Shaping an antibody Fv against a MoaD/ThiS family protein

The starting design is an antibody Fv, with heavy and light variable domains, set against a MoaD/ThiS family protein from Pseudomonadota. All structures and binding effects here come from computation rather than measurement.

Target sequence: MKVTVKLFALLGRYLPAGALDNAAELDVDEGATPVEVIRRLNVPEAHCHLVLINGHFVPPGERGTVRLNGNDVLAIWPPVAGG

Starting design: VH: EVQLQQSGAELVKPGASVKLSCTASGFDLKFQMMHWVKQRPEQGLEWIGRIITLVNDIKYDPKFQGKATITADTSSNTAYLQLSSLTSEDTAVYYCARFGYFGYWGQGTTLTVSS VL: DIVLTQSQKFMSTSVGDRVSVTCKASQNIGYVLAWYQQKPGQSPKALIYSATNRASGVPDRFTGSGSGTDFTLTISNVQSEDLAEYFCQQDYSDLVTFGGGTKLEIK

Modelled complex:
Amino acid sequence: MKVTVKLFALLGRYLPAGALDNAAELDVDEGATPVEVIRRLNVPEAHCHLVLINGHFVPPGERGTVRLNGNDVLAIWPPVAGG
Amino acid sequence: EVQLQQSGAELVKPGASVKLSCTASGFDLKFQMMHWVKQRPEQGLEWIGRIITLVNDIKYDPKFQGKATITADTSSNTAYLQLSSLTSEDTAVYYCARFGYFGYWGQGTTLTVSS
Amino acid sequence: DIVLTQSQKFMSTSVGDRVSVTCKASQNIGYVLAWYQQKPGQSPKALIYSATNRASGVPDRFTGSGSGTDFTLTISNVQSEDLAEYFCQQDYSDLVTFGGGTKLEIK
């Protein structure tokens, strides 16, 4: 399935080559979790402070169990979102 | 139930400033992106900017840089839009909005700038 | 900036008809497109998010389709209450933009 991942601030360094702005489209397994996507992109989990799925906040304890659906937008911010 | 309650209509003179408010209920503004949108009859919808208070991340459309200031107060669950150096071009309806799965728009605040 | 073009500013239809509102993006935005309905005198209401997903409480006669640069909102079995202006919106970039709108008239 396809999902869009948005990595903000310095997390943008973990996007695949050819990413536009701070976003990239990924092909992931059906029912993938945010933690699985974070790990696939080699983003340290400690740097994932704010996580939204389609604008909805996902608490840390749910990031390993909540499942993404096709066309979802996964947005991630680090603890300090400076320019 | 998600609700966005905006402040009442404003009638102001050119050159003044105004601060519009948007109080959220049914969710914690601290963890959500809040957007501001301007609407004029002939101009459609114009995105002003957004704030995410948890990470203190604020972004503006370049057209509103210097005109608009977006802030929030998590203790009152309220977002604010301040508009400065008002002109007739600022006469519009202003919306606060949440996008995505739980997308919801406030009722809008009519701002009239008249001499 | 990502420009969204709604080529038809006005459309006219009748109750029971099927109508399609189009939106073209100036670059590939994947599926990150939403549709909003604004009835006269009201604030916008979310219809579609992520190009194809109906927002909560939206009737099945509203269908979103497309990806990349070409998107369509289809209204089947048009009802008189569908008299509104329809806007597309992208949130792929961190600079949100809207289409110019399409006003739907019901004969």

Residues are numbered sequentially along each chain, not by an antibody scheme. Heavy M33, I52, L54 and V55 cover a hydrophobic patch around target L50 and W77, and heavy D57 hydrogen-bonds to that tryptophan. Heavy F31, Y101 and F102 meet the target loop from N54 to F57. Light Y31, V32 and S50 lie along target T4, N71 and V73, while light D91 forms a salt bridge with target K6 and light Y92 rests beside it.

1. Problem: Rank heavy I52L with heavy F102M against the starting design: which is predicted to bind more strongly? Solution: The starting design, which stays. In CDR-H2, leucine keeps the isoleucine's contacts with target L50 and W77, but in CDR-H3, methionine loses the phenylalanine's hold on target H56. The missing ring may matter, though contacts with target F8 and A81 also disappear.

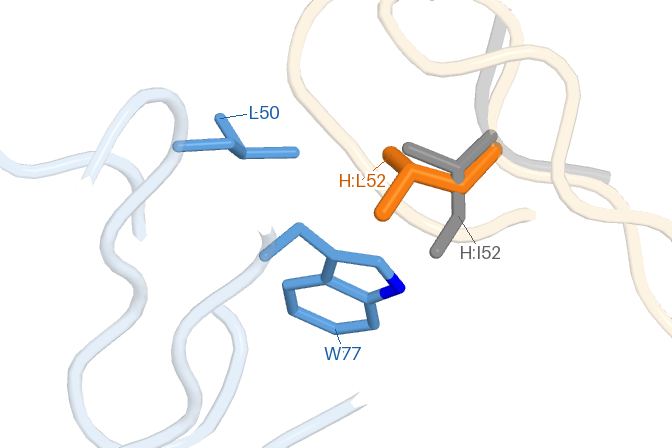
Heavy I52L beside target L50 and W77, with the old side chain gray, the new one orange and target residues blue. In every panel, a dashed line is a polar contact in that particular model; the discussion ignores those that don't recur across predictions.

2. Problem: In which direction do light Y92F and S93T push predicted binding? Solution: Upward, and both CDR-L3 swaps carry forward. Phenylalanine keeps the tyrosine's contacts with target T4, L20 and A23, and the backbone hydrogen bond to target K6. Serine only grazes the target, whereas threonine settles against its L20 and D21. The added methyl group plausibly improves the fit, although neither swap is tested alone.

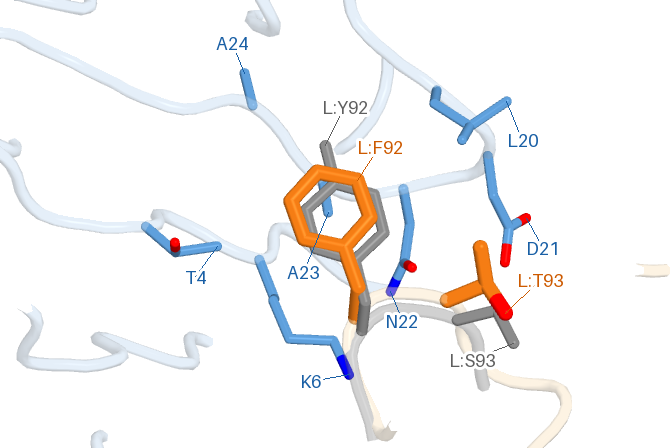
Light Y92F and S93T near target T4, K6, L20, D21 and A23.

3. Problem: Is the variant with heavy L54V, heavy V55I and light T93G a predicted improvement or regression? Solution: A large regression, so it is dropped. The original heavy pair covers target H49, L50, W77 and V80, and glycine removes the light side chain that meets target L20 and D21. The variant cannot be placed reliably, so contacts cannot show which swap is responsible.

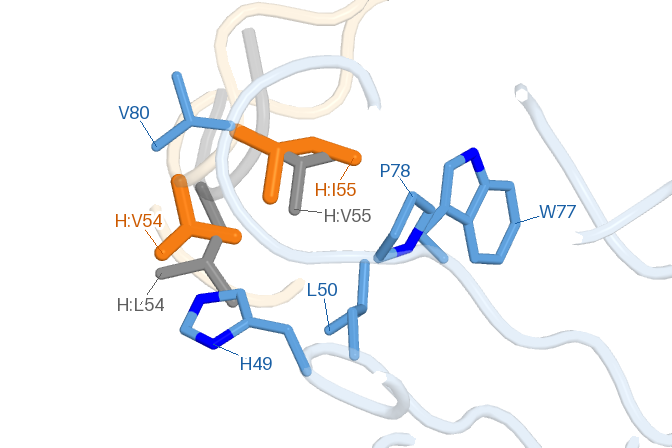
Heavy L54V and V55I near target H49, L50, W77 and V80.

4. Problem: How would you describe the predicted impact of heavy R50I with light F92L? Solution: Negative, most likely, and neither is kept. The CDR-H2 arginine only brushes target F8, and isoleucine finds no lasting partner. Leucine retains target L20 and A23 but loses T4. Heavy I52 and V55 also slip off target L50, and light D94 nears the similarly charged target D21, suggesting a wider disturbance.

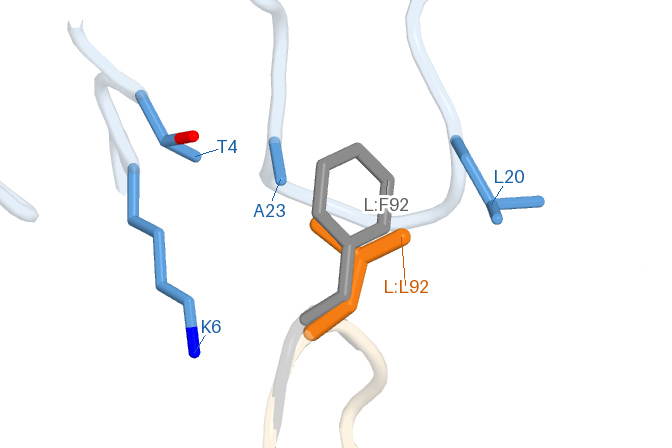
Light F92L near target T4, K6, L20 and A23.

5. Problem: Relative to the best design so far, do light Y31F, F92Y and L95M make a tighter or looser binder? Solution: Neither; predicted affinity is about the same, and nothing carries forward. Both aromatic positions keep their partners, including target N71 for light 31, and methionine skims target D21 just as leucine does. The ring hydroxyls appear to matter little.

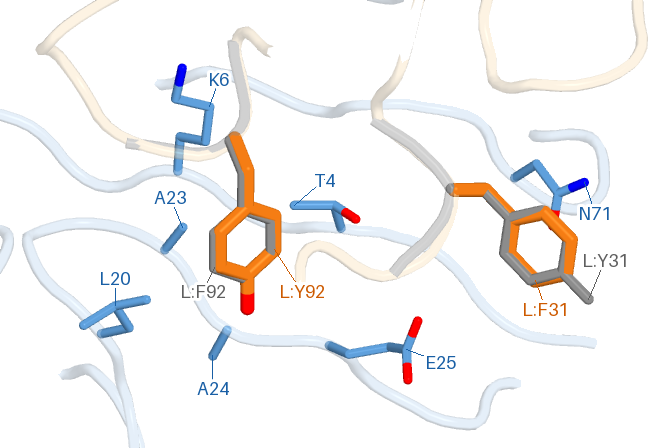
Light F92Y and Y31F near target T4, L20, A23 and N71.

6. Problem: Do heavy F102Y, light F92E and light T93N together strengthen, weaken or preserve binding? Solution: They weaken it greatly, by this estimate, and are discarded. The original residues touch target H56, T4, L20, D21 and A23, but no dependable arrangement emerges for the variant. Glutamate may be costly because it puts charge against a largely nonpolar surface, though the other swaps could contribute.

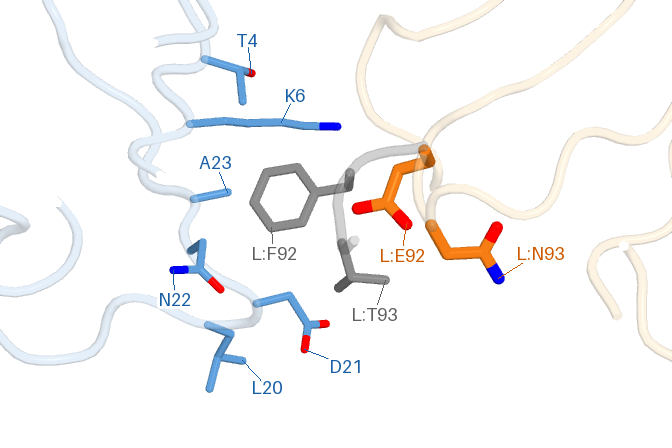
Light F92E and T93N near target T4, L20, D21 and A23.

7. Problem: Rank heavy I52F, heavy D57R and light Y31W against the best design so far: which side is predicted to bind more strongly? Solution: The best design so far, by a wide margin, so it stays. The swaps add bulk beside target L50, W77 and N71, and replace the aspartate that hydrogen-bonds to W77 with a positive residue. Crowding or the lost bond could be responsible, but the variant's position is too uncertain to tell.

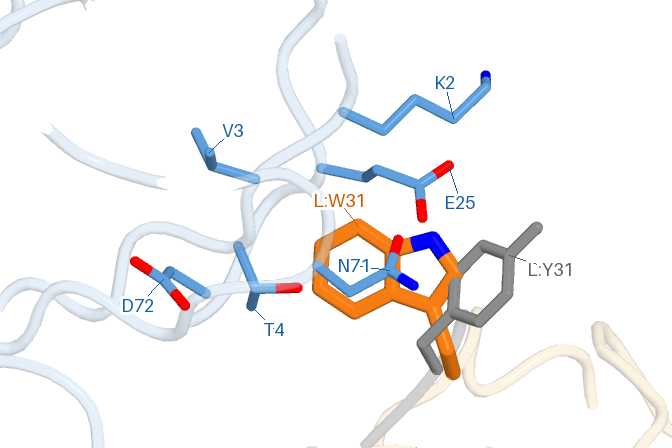
Light Y31W, with the variant laid onto the earlier design's pose, near target K2, T4, E25 and N71.

8. Problem: Which way do heavy M33L, heavy Y101E and light Y31F move predicted binding? Solution: Upward, and all are kept. In CDR-H1, leucine holds target W77 as methionine does and also reaches target L52. Heavy E101 preserves the hydrogen bond to target N54, which runs backbone to backbone, and light F31 stays against target N71. Fuller hydrophobic packing is a plausible cause, but no swap is isolated.

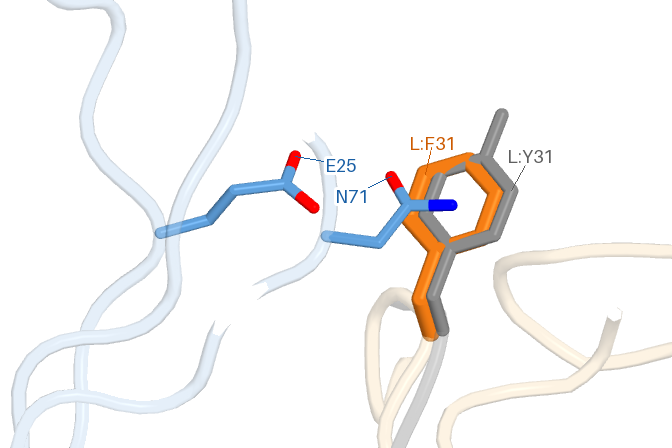
Light Y31F near target E25 and N71.

9. Problem: Is heavy G100Y a predicted improvement or regression over the best design so far? Solution: An improvement, and it carries forward. This CDR-H3 glycine hardly reaches target N54, whereas tyrosine lies against target N54, G55 and V73. Heavy E101 loses its backbone hydrogen bond to target N54, so the surface the ring covers seems to outweigh that loss.

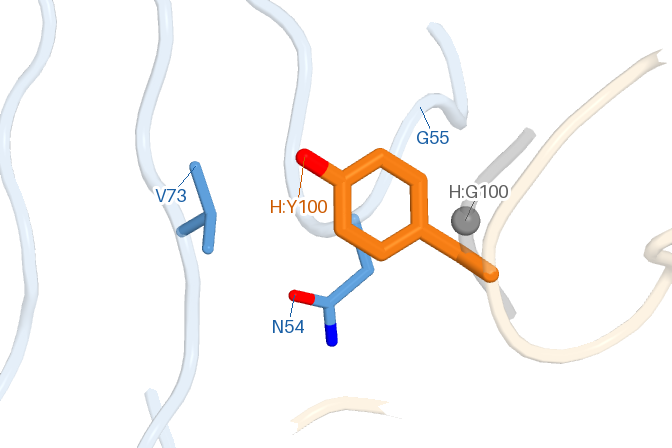
Heavy G100Y beside target N54, G55 and V73.

10. Problem: What is the predicted impact of heavy L54I, light F92L and light T93I? Solution: Negligible, most likely, so none is adopted. Heavy I54 still meets target L50, and light I93 still meets target L20 and D21. Light L92 keeps target A23 but gives up T4 and L20, and light D94 leaves target F8. The contacts do not explain why these losses cost so little.

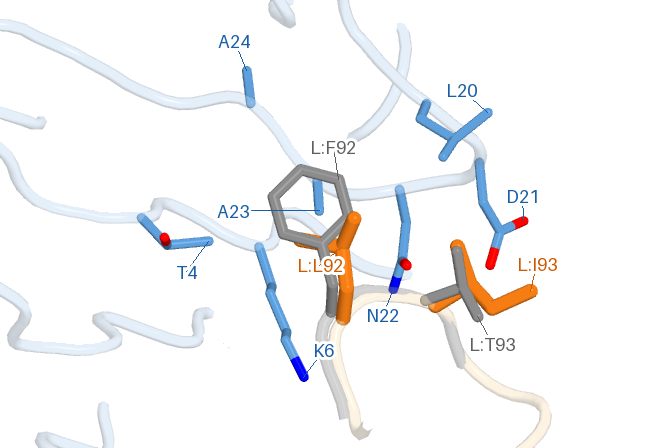
Light F92L and T93I near target T4, L20, D21 and A23.

11. Problem: Is the light V32N variant predicted to bind more tightly or more loosely than the best design so far? Solution: More loosely, and valine stays. This CDR-L1 valine sits against target T4 and V73. With asparagine, the antibody adopts a different pose and the residue touches target P60 instead. A polar amide probably suits the original greasy spot poorly.

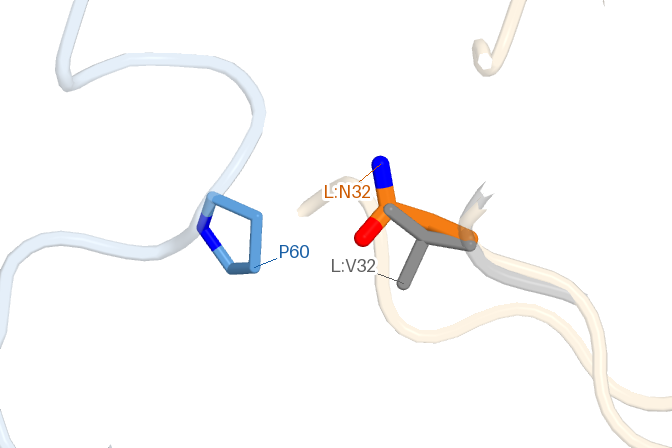
Light V32N near target P60, with the old binder laid onto the new pose.

12. Problem: Do light F31Y and F92Y strengthen, weaken or preserve binding? Solution: They preserve it, by this estimate, and the phenylalanines remain. Light Y31 adds target K2 to its contact with N71, while light Y92 keeps target T4, L20 and A23. As in round 5, either ring seems to serve, which hints that light S93T contributes more than Y92F in round 2.

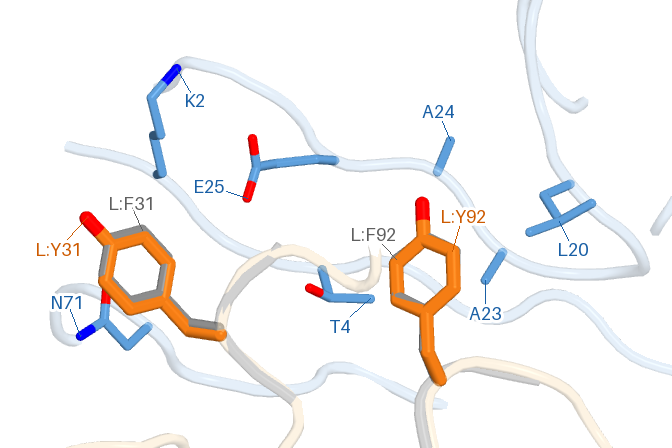
Light F92Y and F31Y near target K2, T4, L20, A23 and N71.

13. Problem: Which is predicted to bind more strongly, the variant with heavy Y100H and light F92D or the best design so far? Solution: The latter, by a long way, and it is retained. A smaller, more polar ring replaces the tyrosine on target N54, G55 and V73, and an acid replaces the phenylalanine on target T4, L20 and A23. The model finds no trustworthy placement. This echoes the acid at light 92 in round 6, though neither round isolates it.

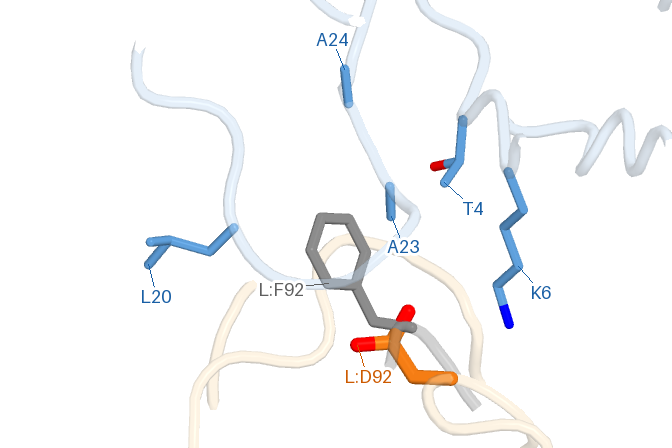
Light F92D near target T4, K6, L20 and A23.

14. Problem: In which direction do heavy N56Y and light V32L push predicted binding? Solution: Nowhere; it stays about level, and neither is kept. The CDR-H2 asparagine only skirts target V80, and tyrosine makes no stable contact. Leucine keeps the valine's partners, target T4 and V73, while light F31 gains target K2 and light D94 loses target F8. Alongside round 11, this suggests light 32 needs hydrophobic character more than an exact size.

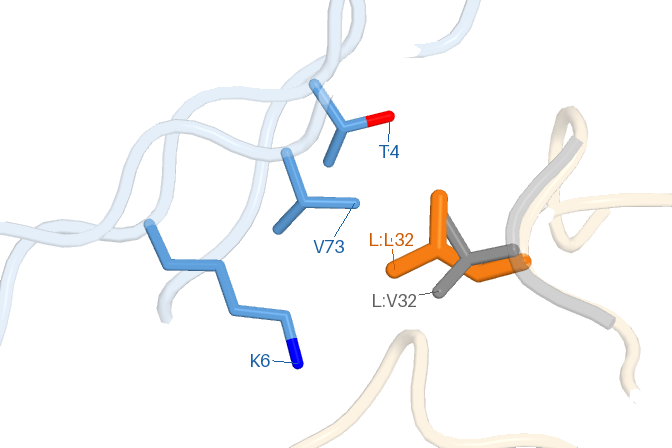
Light V32L near target T4, K6 and V73.

15. Problem: Is heavy Y100T a predicted improvement or regression? Solution: A regression, so tyrosine stays. Threonine hydrogen-bonds to the backbone of target N54 but gives up the ring's packing against N54, G55 and V73. Heavy E101 gains a hydrogen bond to target H56, while heavy V55 loses target V80. The new polar contacts apparently cannot replace the broad ring.

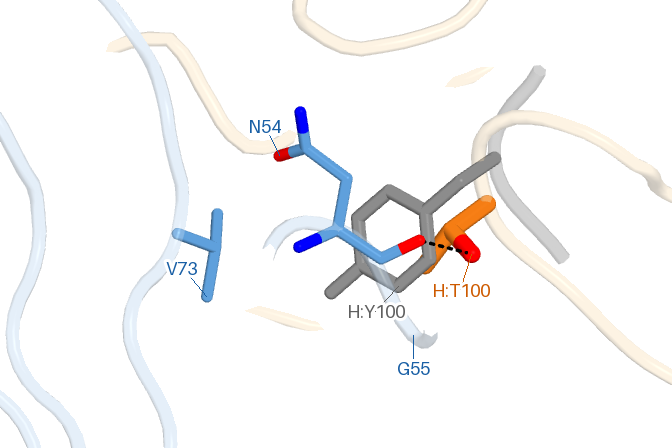
Heavy Y100T beside target N54, G55 and V73.

The best design overall comes from round 9 and carries heavy M33L, G100Y and Y101E with light Y31F, Y92F and S93T. It is predicted to bind far better than the start, with a confidently modelled interface.

Final design: VH: EVQLQQSGAELVKPGASVKLSCTASGFDLKFQLMHWVKQRPEQGLEWIGRIITLVNDIKYDPKFQGKATITADTSSNTAYLQLSSLTSEDTAVYYCARFYEFGYWGQGTTLTVSS VL: DIVLTQSQKFMSTSVGDRVSVTCKASQNIGFVLAWYQQKPGQSPKALIYSATNRASGVPDRFTGSGSGTDFTLTISNVQSEDLAEYFCQQDFTDLVTFGGGTKLEIK

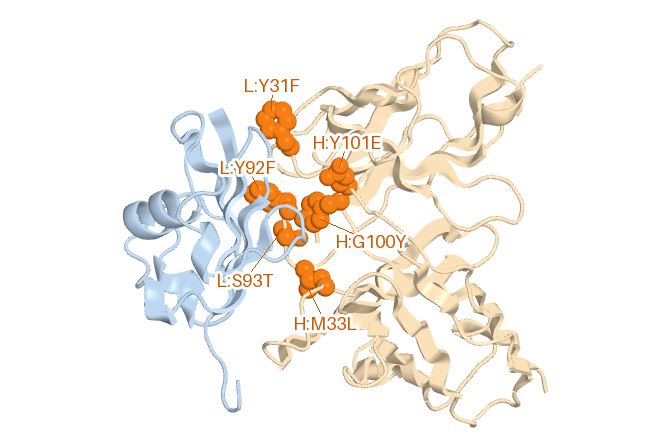
The whole final complex, with the target pale blue, the binder pale orange and side chains that differ from the start as orange spheres.

The predictions favor aliphatic side chains at heavy 33, 52, 54 and 55 over target L50, L52 and W77, and tyrosine at heavy 100 across target N54, G55 and V73. On the light chain, they favor valine or leucine at 32, phenylalanine or tyrosine at 31 and 92, and threonine or possibly isoleucine at 93. The final interface also retains heavy F31 on target F57, heavy F102 on target H56, heavy D57 on target W77, light S50 on target N71 and the salt bridge from light D91 to target K6, though none is tested alone.

The clearest things to avoid are asparagine at light 32 and a small residue such as glycine or threonine at heavy 100. Acids at light 92, and added bulk or reversed charge beside target W77, also look unfavorable, although they appear only in combination with other swaps.